The target is a DUF4180 domain-containing protein from Hyphomicrobiales, possibly a single domain of it.

Target sequence: MPDLVFDPDGPIIARDGDVNDFISAGWDAGADRLVIPVSRLAPEFFKLSTGLAGAVLQKCTNYNFRVAIVGDIAVHTDKSGPLRDFVYESNKRGDVRFVASMGEL

Starting nanobody sequence: QVQLVESGGGLVQAGGSLRLSCAASGSITSIVMMGWYRQAPGKQRELVAAILGDGVLDYADSVKGRFTISRDNAKNTVYLQMNSLKPGDTAVYYCNLRTIARGKKYQYWGQGTQVTVSS

Predicted complex (target, then binder):
Amino acid sequence: MPDLVFDPDGPIIARDGDVNDFISAGWDAGADRLVIPVSRLAPEFFKLSTGLAGAVLQKCTNYNFRVAIVGDIAVHTDKSGPLRDFVYESNKRGDVRFVASMGEL
Amino acid sequence: QVQLVESGGGLVQAGGSLRLSCAASGSITSIVMMGWYRQAPGKQRELVAAILGDGVLDYADSVKGRFTISRDNAKNTVYLQMNSLKPGDTAVYYCNLRTIARGKKYQYWGQGTQVTVSS
């Protein structure tokens, strides 16, 4: 059932440890899925070579959350085949979803 | 009902060591995480160290190599061995427990134990 939808305005996840506050909030709310607007993610998240996406998303999974990333990521996927593949496979599995808007959830 | 009791805090000189413990009691079911947060005056509470239920360890960068988290499953007790303490480690340290019962997530906090590191 419950999604925890984070405000588009607020601290940016730019490092692995920055997701800890999101995870804690999810536990306080009893959420099953963390809904994170793209505006809360540093651009480095969408550069797979940085490892940030892997670290952040794996930590959320380790703490028993599904994740939805909400917002337009075309600026990133248009210039990165590996990212497009990652997003496609991720959406196919469903544990981590990349969607353009809240309506797609 | 779950209660967390921390102990082992105190005043110590820089370079010294302290060992914190946190005993969990009550109706404890599927443990997802046991760990420690800290909060210094004027700062937000931050994760220090955690042990997840599958044994994965998570440490803040500022404490890696100096702090060691361990768990005694028989006693539902988590320990934080803090070596090479620095004045920047001064904070109230809070035990944190995360559980799942009947599909719902629960989070518990201790009352905190003060750690003060003098230069």

The target site spans helices and loops. It offers aromatic residues (Trp27, Tyr63, Phe65), polar ones (Asn20, Ser24, Asn62, Asn64) and charged ones (Arg15, Asp28, Asp32, Lys59). Numbering runs sequentially along each chain, not by an antibody scheme.

All structures and outcomes are computed, not measured, with each effect judged by comparing predicted interfaces. Each trial mutates the working design, the best binder so far, and is compared with it.

Problem: Ala50 in CDR2 grazes target Tyr63. What does Ala50Ile do?

Solution: It is expected to hurt badly. No reliable pose emerges, perhaps because isoleucine is too bulky here.

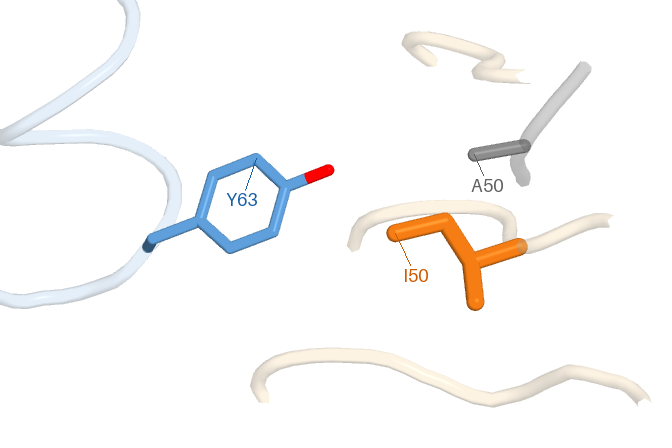
Ala50Ile beside target Tyr63, with the old side chain gray, the new one orange and the target blue. Dashes in these pictures mark polar contacts in a single prediction; the text counts only contacts that most of the models share.

Problem: Ile100 in CDR3 rests against target Trp27 and Asn64. How does Ile100Thr fare?

Solution: Little change is expected, and the mutation is not kept. Threonine retains Trp27 but loses Asn64, suggesting that packing against Asn64 is dispensable.

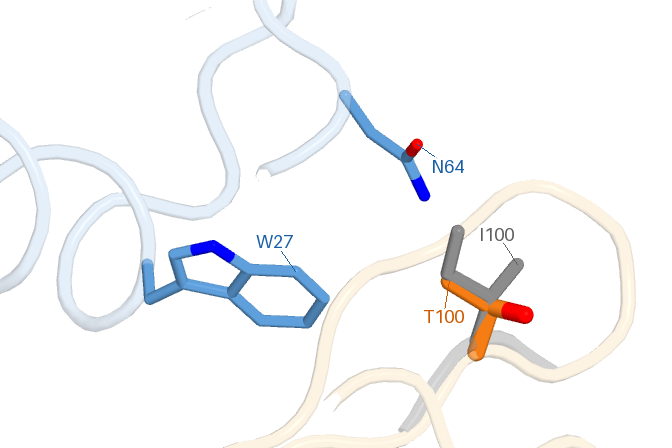
Ile100Thr with target Trp27 and Asn64.

Problem: In CDR3, Thr99 brushes target Trp27. Binder Lys105 lies against target Trp27, Asn64 and Phe65, hydrogen-bonds to the Ala31 and Asn64 backbones, and forms a salt bridge with Asp32. What follows from Thr99Tyr with Lys105Leu?

Solution: The pair is expected to hurt greatly, leaving no dependable pose. Leucine cannot supply lysine's polar bonds, though the bulky tyrosine may also contribute.

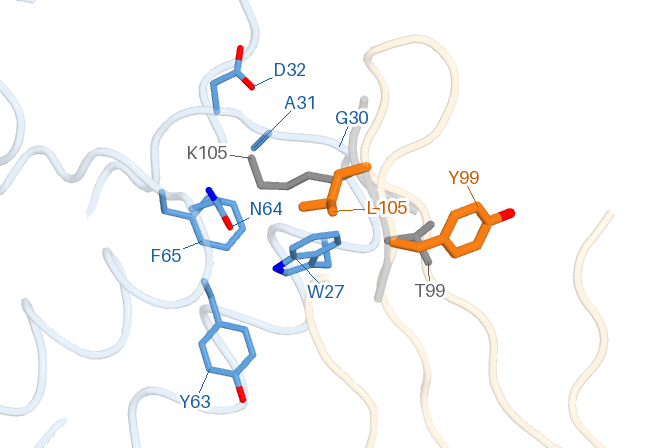
Thr99Tyr and Lys105Leu laid onto the earlier pose, near target Trp27, Asp32 and Asn64.

Problem: Near Lys105 and its polar network, binder Gln107 touches target Trp27 and hydrogen-bonds to Asp28. What about Lys105Met with Gln107Pro?

Solution: These mutations are expected to hurt severely. The binder cannot be placed with confidence. Methionine lacks the charge, while proline lacks the amide and restricts the backbone, so either could be responsible.

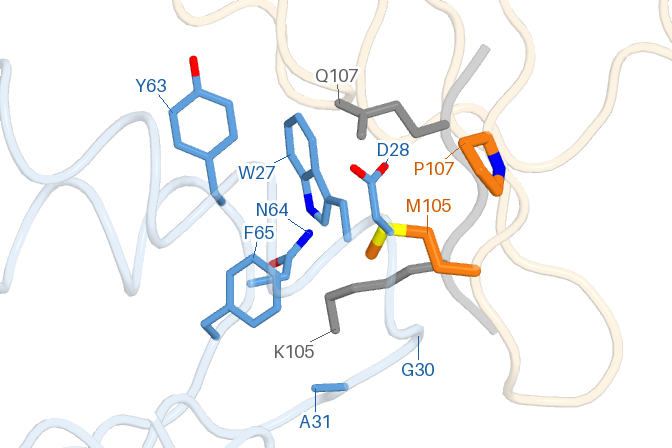
Lys105Met and Gln107Pro with target Trp27, Asp28 and Asn64.

Problem: Arg98 in CDR3 leans on target Trp27 and Tyr63, while binder Ala50 skims Tyr63 and binder Tyr106 skims Trp27. What do Ala50Val, Arg98Leu and Tyr106Leu do?

Solution: No real difference is expected, and none is kept. The new residues make similar contacts, although binder Leu52 loses target Asn62 and binder Ile100 loses target Asn64. Position 98 may rely more on its hydrocarbon than its charge.

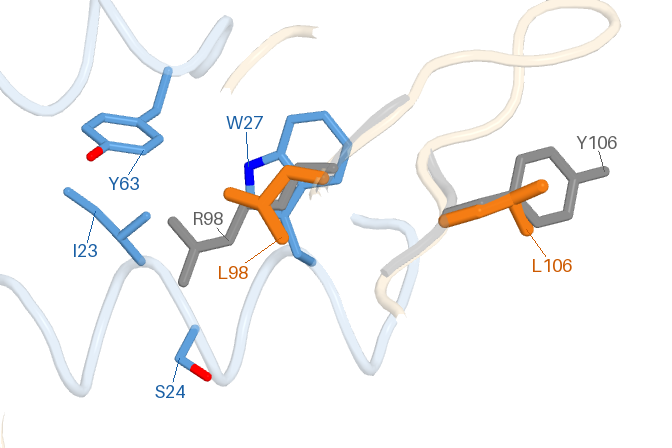
Arg98Leu and Tyr106Leu with target Trp27 and Tyr63.

Problem: Leu52 in CDR2 nestles against target Asn62 and Tyr63, and binder Tyr106 grazes target Trp27. How do Leu52Asn and Tyr106Phe fare?

Solution: They are expected to hurt. The asparagine hardly reaches Asn62, the phenylalanine still grazes Trp27, and binder Arg98 loses Tyr63. Reduced packing around Tyr63 is a plausible cause.

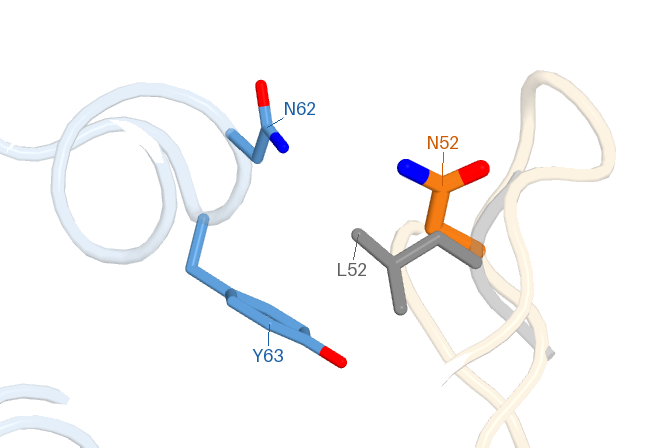
Leu52Asn with target Asn62 and Tyr63.

Problem: Binder Thr99 only brushes target Trp27. What does Thr99Val do?

Solution: It is expected to help, and joins the working design. Valine touches Trp27 just as lightly, so this contact does not explain the gain. A methyl replacing the hydroxyl might steady the loop.

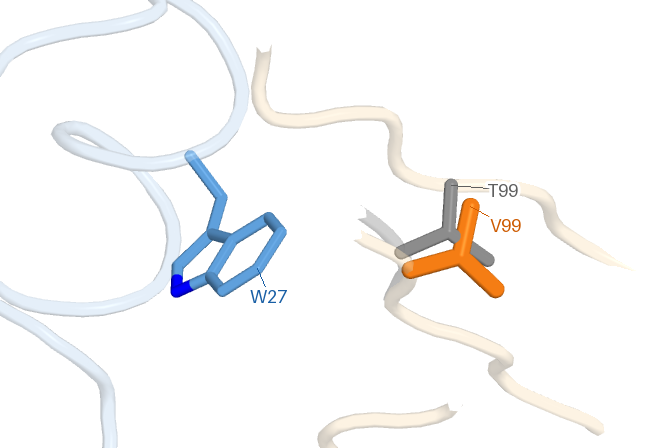
Thr99Val beside target Trp27.

Problem: Met33 in CDR1 contacts target Tyr63, and binder Leu52 contacts Asn62 and Tyr63. What comes of Met33Val with Leu52His?

Solution: The combination is expected to hurt. Packing persists, and histidine adds a hydrogen bond to the Asn62 backbone, so the contacts leave the loss unexplained.

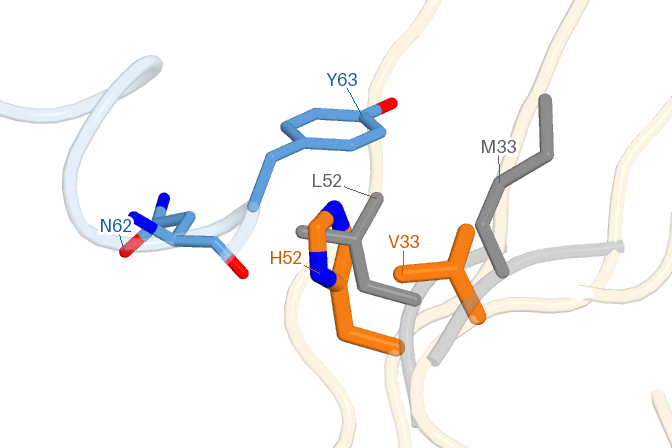
Met33Val and Leu52His with target Asn62 and Tyr63.

Problem: Val32 in CDR1 now sits against target Trp27 and Tyr63, and Asp58 in CDR2 forms a salt bridge with target Lys59. What about Val32Ile with Asp58Ser?

Solution: Together they are expected to hurt badly. No convincing pose is found. Isoleucine may crowd the rings, or the missing charge may matter.

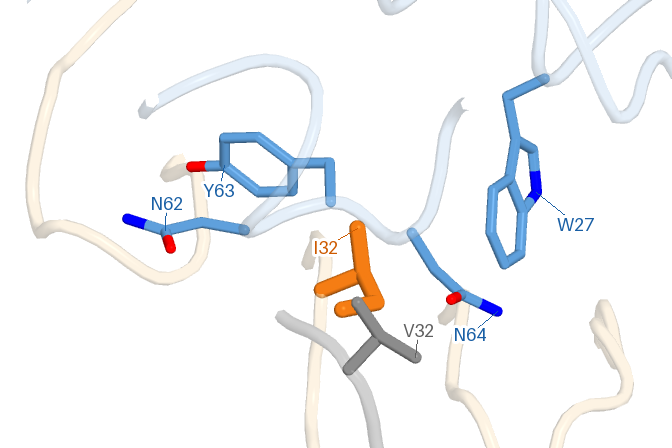
Val32Ile with target Trp27 and Tyr63.

Problem: Binder Leu52 lies against target Asn62 and Tyr63. What does Leu52Phe do alone?

Solution: It is expected to hurt greatly. Phenylalanine touches the same residues, so contacts alone give no reason. Its larger, rigid ring may fit less well.

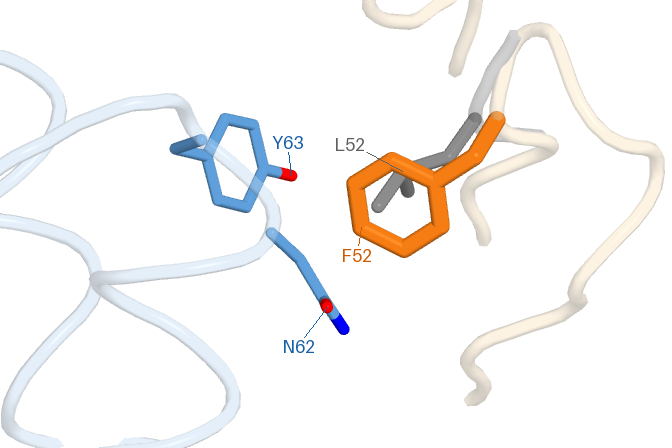
Leu52Phe with target Asn62 and Tyr63.

Problem: Leu52Val and Asp58Asn alter the residue on target Asn62 and Tyr63 and the partner of target Lys59. What is the effect?

Solution: The pair is expected to hurt. Valine keeps leucine's neighbours, while the salt bridge becomes a hydrogen bond. Lost charge or shorter reach could account for it.

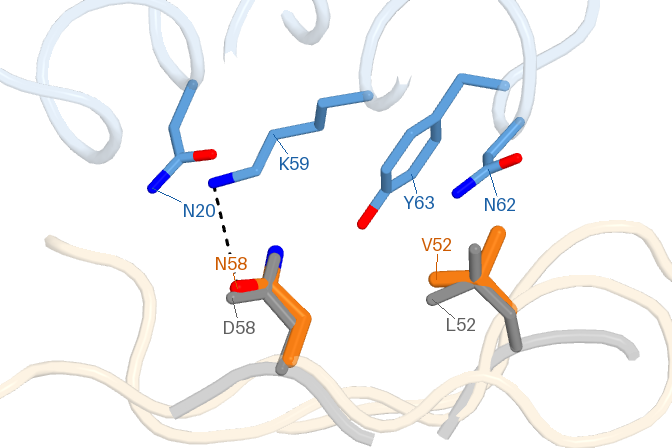
Leu52Val and Asp58Asn with target Lys59, Asn62 and Tyr63.

Problem: The same positions change along with binder Val99, which skims target Trp27. How do Leu52Ile, Asp58Asn and Val99Ile fare?

Solution: This set is expected to hurt severely. The isoleucines preserve the old contacts, and asparagine again hydrogen-bonds to target Lys59. Side-chain shape at 52 or 99 may deepen the loss.

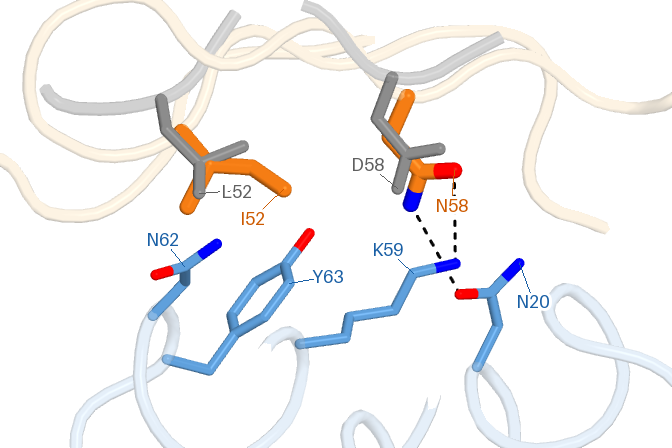
Leu52Ile and Asp58Asn with target Lys59, Asn62 and Tyr63.

Problem: Binder Val32 and Arg98 touch target Trp27 and Tyr63, while binder Asp58 pairs with target Lys59. What follows from Val32Pro, Asp58Thr and Arg98Lys?

Solution: They are expected to hurt badly, and the pose becomes uncertain. Proline may distort CDR1 and threonine cannot form a salt bridge, but no single cause is isolated.

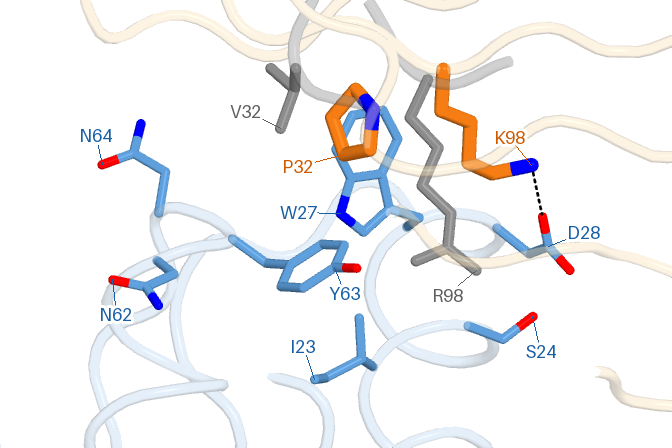
Val32Pro and Arg98Lys with target Trp27 and Tyr63.

Problem: Binder Asp58 pairs with target Lys59, and binder Ile100 rests on target Trp27 and Asn64. What about Asp58Glu with Ile100Gln?

Solution: The pair is expected to help and is carried forward. Glutamate trades the salt bridge for packing and a hydrogen bond with target Tyr63. Glutamine keeps Trp27 and hydrogen-bonds to Asn64. Either new bond could underlie the gain.

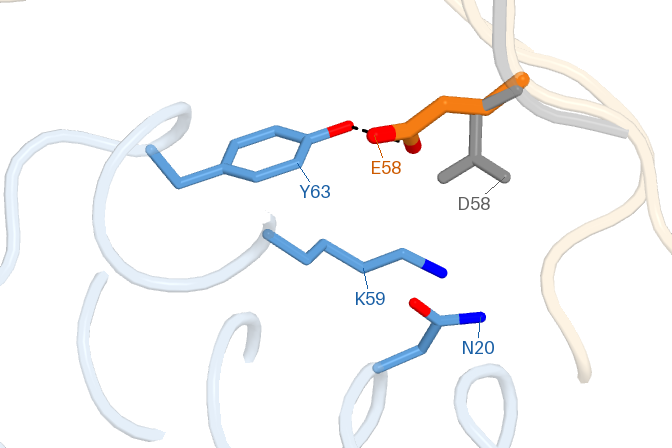
Asp58Glu with target Asn20, Lys59 and Tyr63.

Problem: Leu57 in CDR2 has no lasting target contact. Binder Glu58 bonds to target Tyr63, and binder Arg98 leans on target Trp27 and Tyr63. What do Leu57Thr, Glu58Asp and Arg98Lys do?

Solution: Together they are expected to help, and all enter the working design. Threonine still lacks a steady contact, aspartate regains target Lys59, and lysine stays against the rings. Binder Val32 gains target Asn64, while binder Gln100 loses Trp27 and binder Gln107 loses its hydrogen bonds to target Ser24. These mixed changes reveal no clear cause.

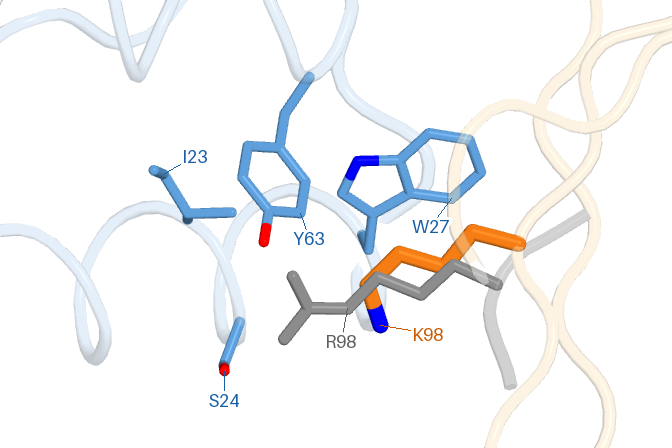
Arg98Lys with target Ser24, Trp27 and Tyr63.

Problem: Binder Asp58 pairs with target Lys59, binder Lys105 holds its network around target Asp32, and binder Tyr106 brushes target Trp27. How do Asp58Asn, Lys105Ser and Tyr106Lys fare?

Solution: They are expected to hurt greatly. No trustworthy pose remains, probably because salt bridges are removed. A lysine next door apparently cannot compensate.

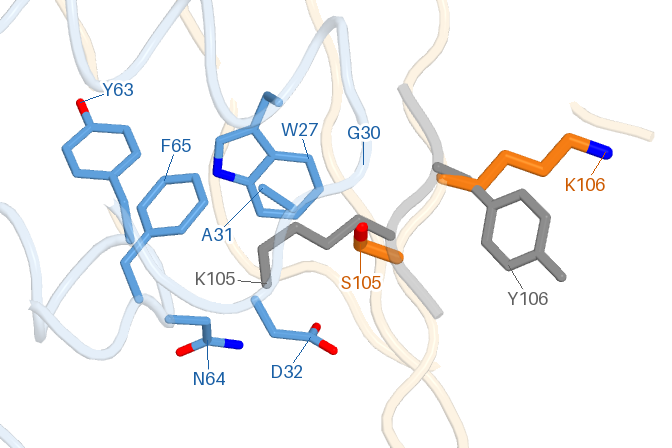
Lys105Ser and Tyr106Lys laid onto the earlier pose, near target Trp27, Asp32 and Asn64.

Problem: With binder Leu52 on target Asn62 and Tyr63, and binder Asp58 at target Lys59, what comes of Leu52Phe with Asp58Glu?

Solution: This pairing is expected to hurt badly. The binder shifts, putting phenylalanine on target Asn20 and Ser24 and glutamate near the like-charged target Asp21. New polar bonds form elsewhere, but binder Met33 loses Tyr63 and binder Asp61 loses target Arg15. Phenylalanine is the likelier culprit, given its effect alone.

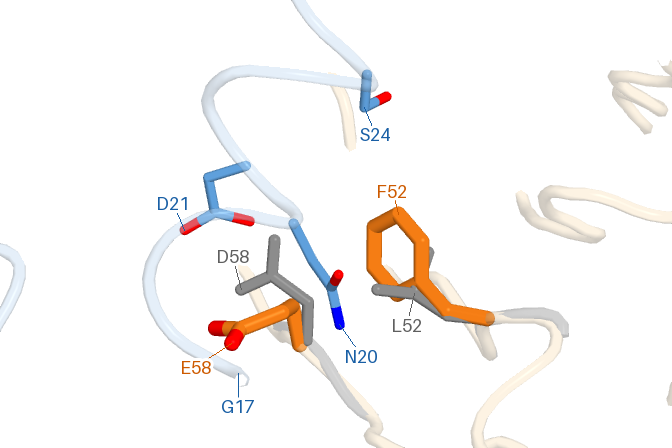
Leu52Phe and Asp58Glu near target Asn20, Asp21 and Ser24, with the old binder laid onto the new pose.

Problem: Binder Leu52 touches target Asn62 and Tyr63, and binder Gln100 hydrogen-bonds to target Asn64. What about Leu52Pro with Gln100Ile?

Solution: They are expected to hurt. Proline makes no steady contact, and isoleucine only grazes target Trp27 and Asn64. These losses seem to outweigh a new hydrogen bond from binder Asp58 to Tyr63.

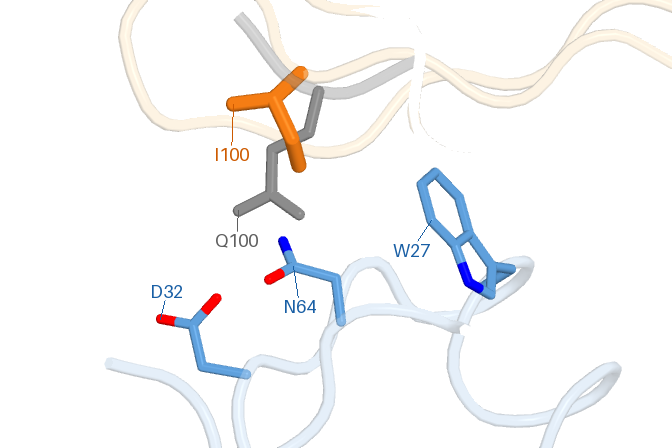
Gln100Ile with target Trp27, Asp32 and Asn64.

The best design overall carries Leu57Thr, Arg98Lys, Thr99Val and Ile100Gln. Its interface is confidently modelled and predicted to be far better than the starting one.

Final sequence: QVQLVESGGGLVQAGGSLRLSCAASGSITSIVMMGWYRQAPGKQRELVAAILGDGVTDYADSVKGRFTISRDNAKNTVYLQMNSLKPGDTAVYYCNLKVQARGKKYQYWGQGTQVTVSS

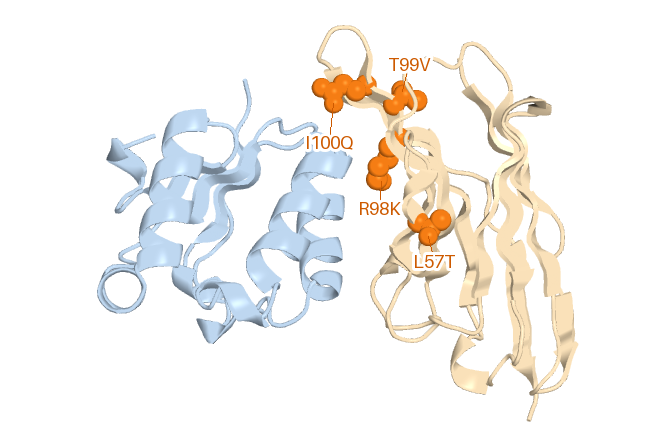
The final complex, with the target pale blue, the binder pale orange and side chains that differ from the start as orange spheres.

The predictions favor a binder that covers target Trp27 and Tyr63 with aliphatic surface from Val32, Met33, Leu52 and the stem of Lys98. Around that core, they favor complementary charges: binder Lys105, Asp58 and Asp61 facing target Asp32, Lys59 and Arg15, respectively. Binder glutamines at 100 and 107 supply hydrogen bonds to target Asn64 and Asp28, and valine is preferred to threonine at 99.

They argue against isoleucine at binder position 50 and against replacing Leu52, especially with phenylalanine. Every variant that replaces Lys105 or Val32, or removes the negative charge at 58, is also expected to hurt, although those mutations appear only in combinations.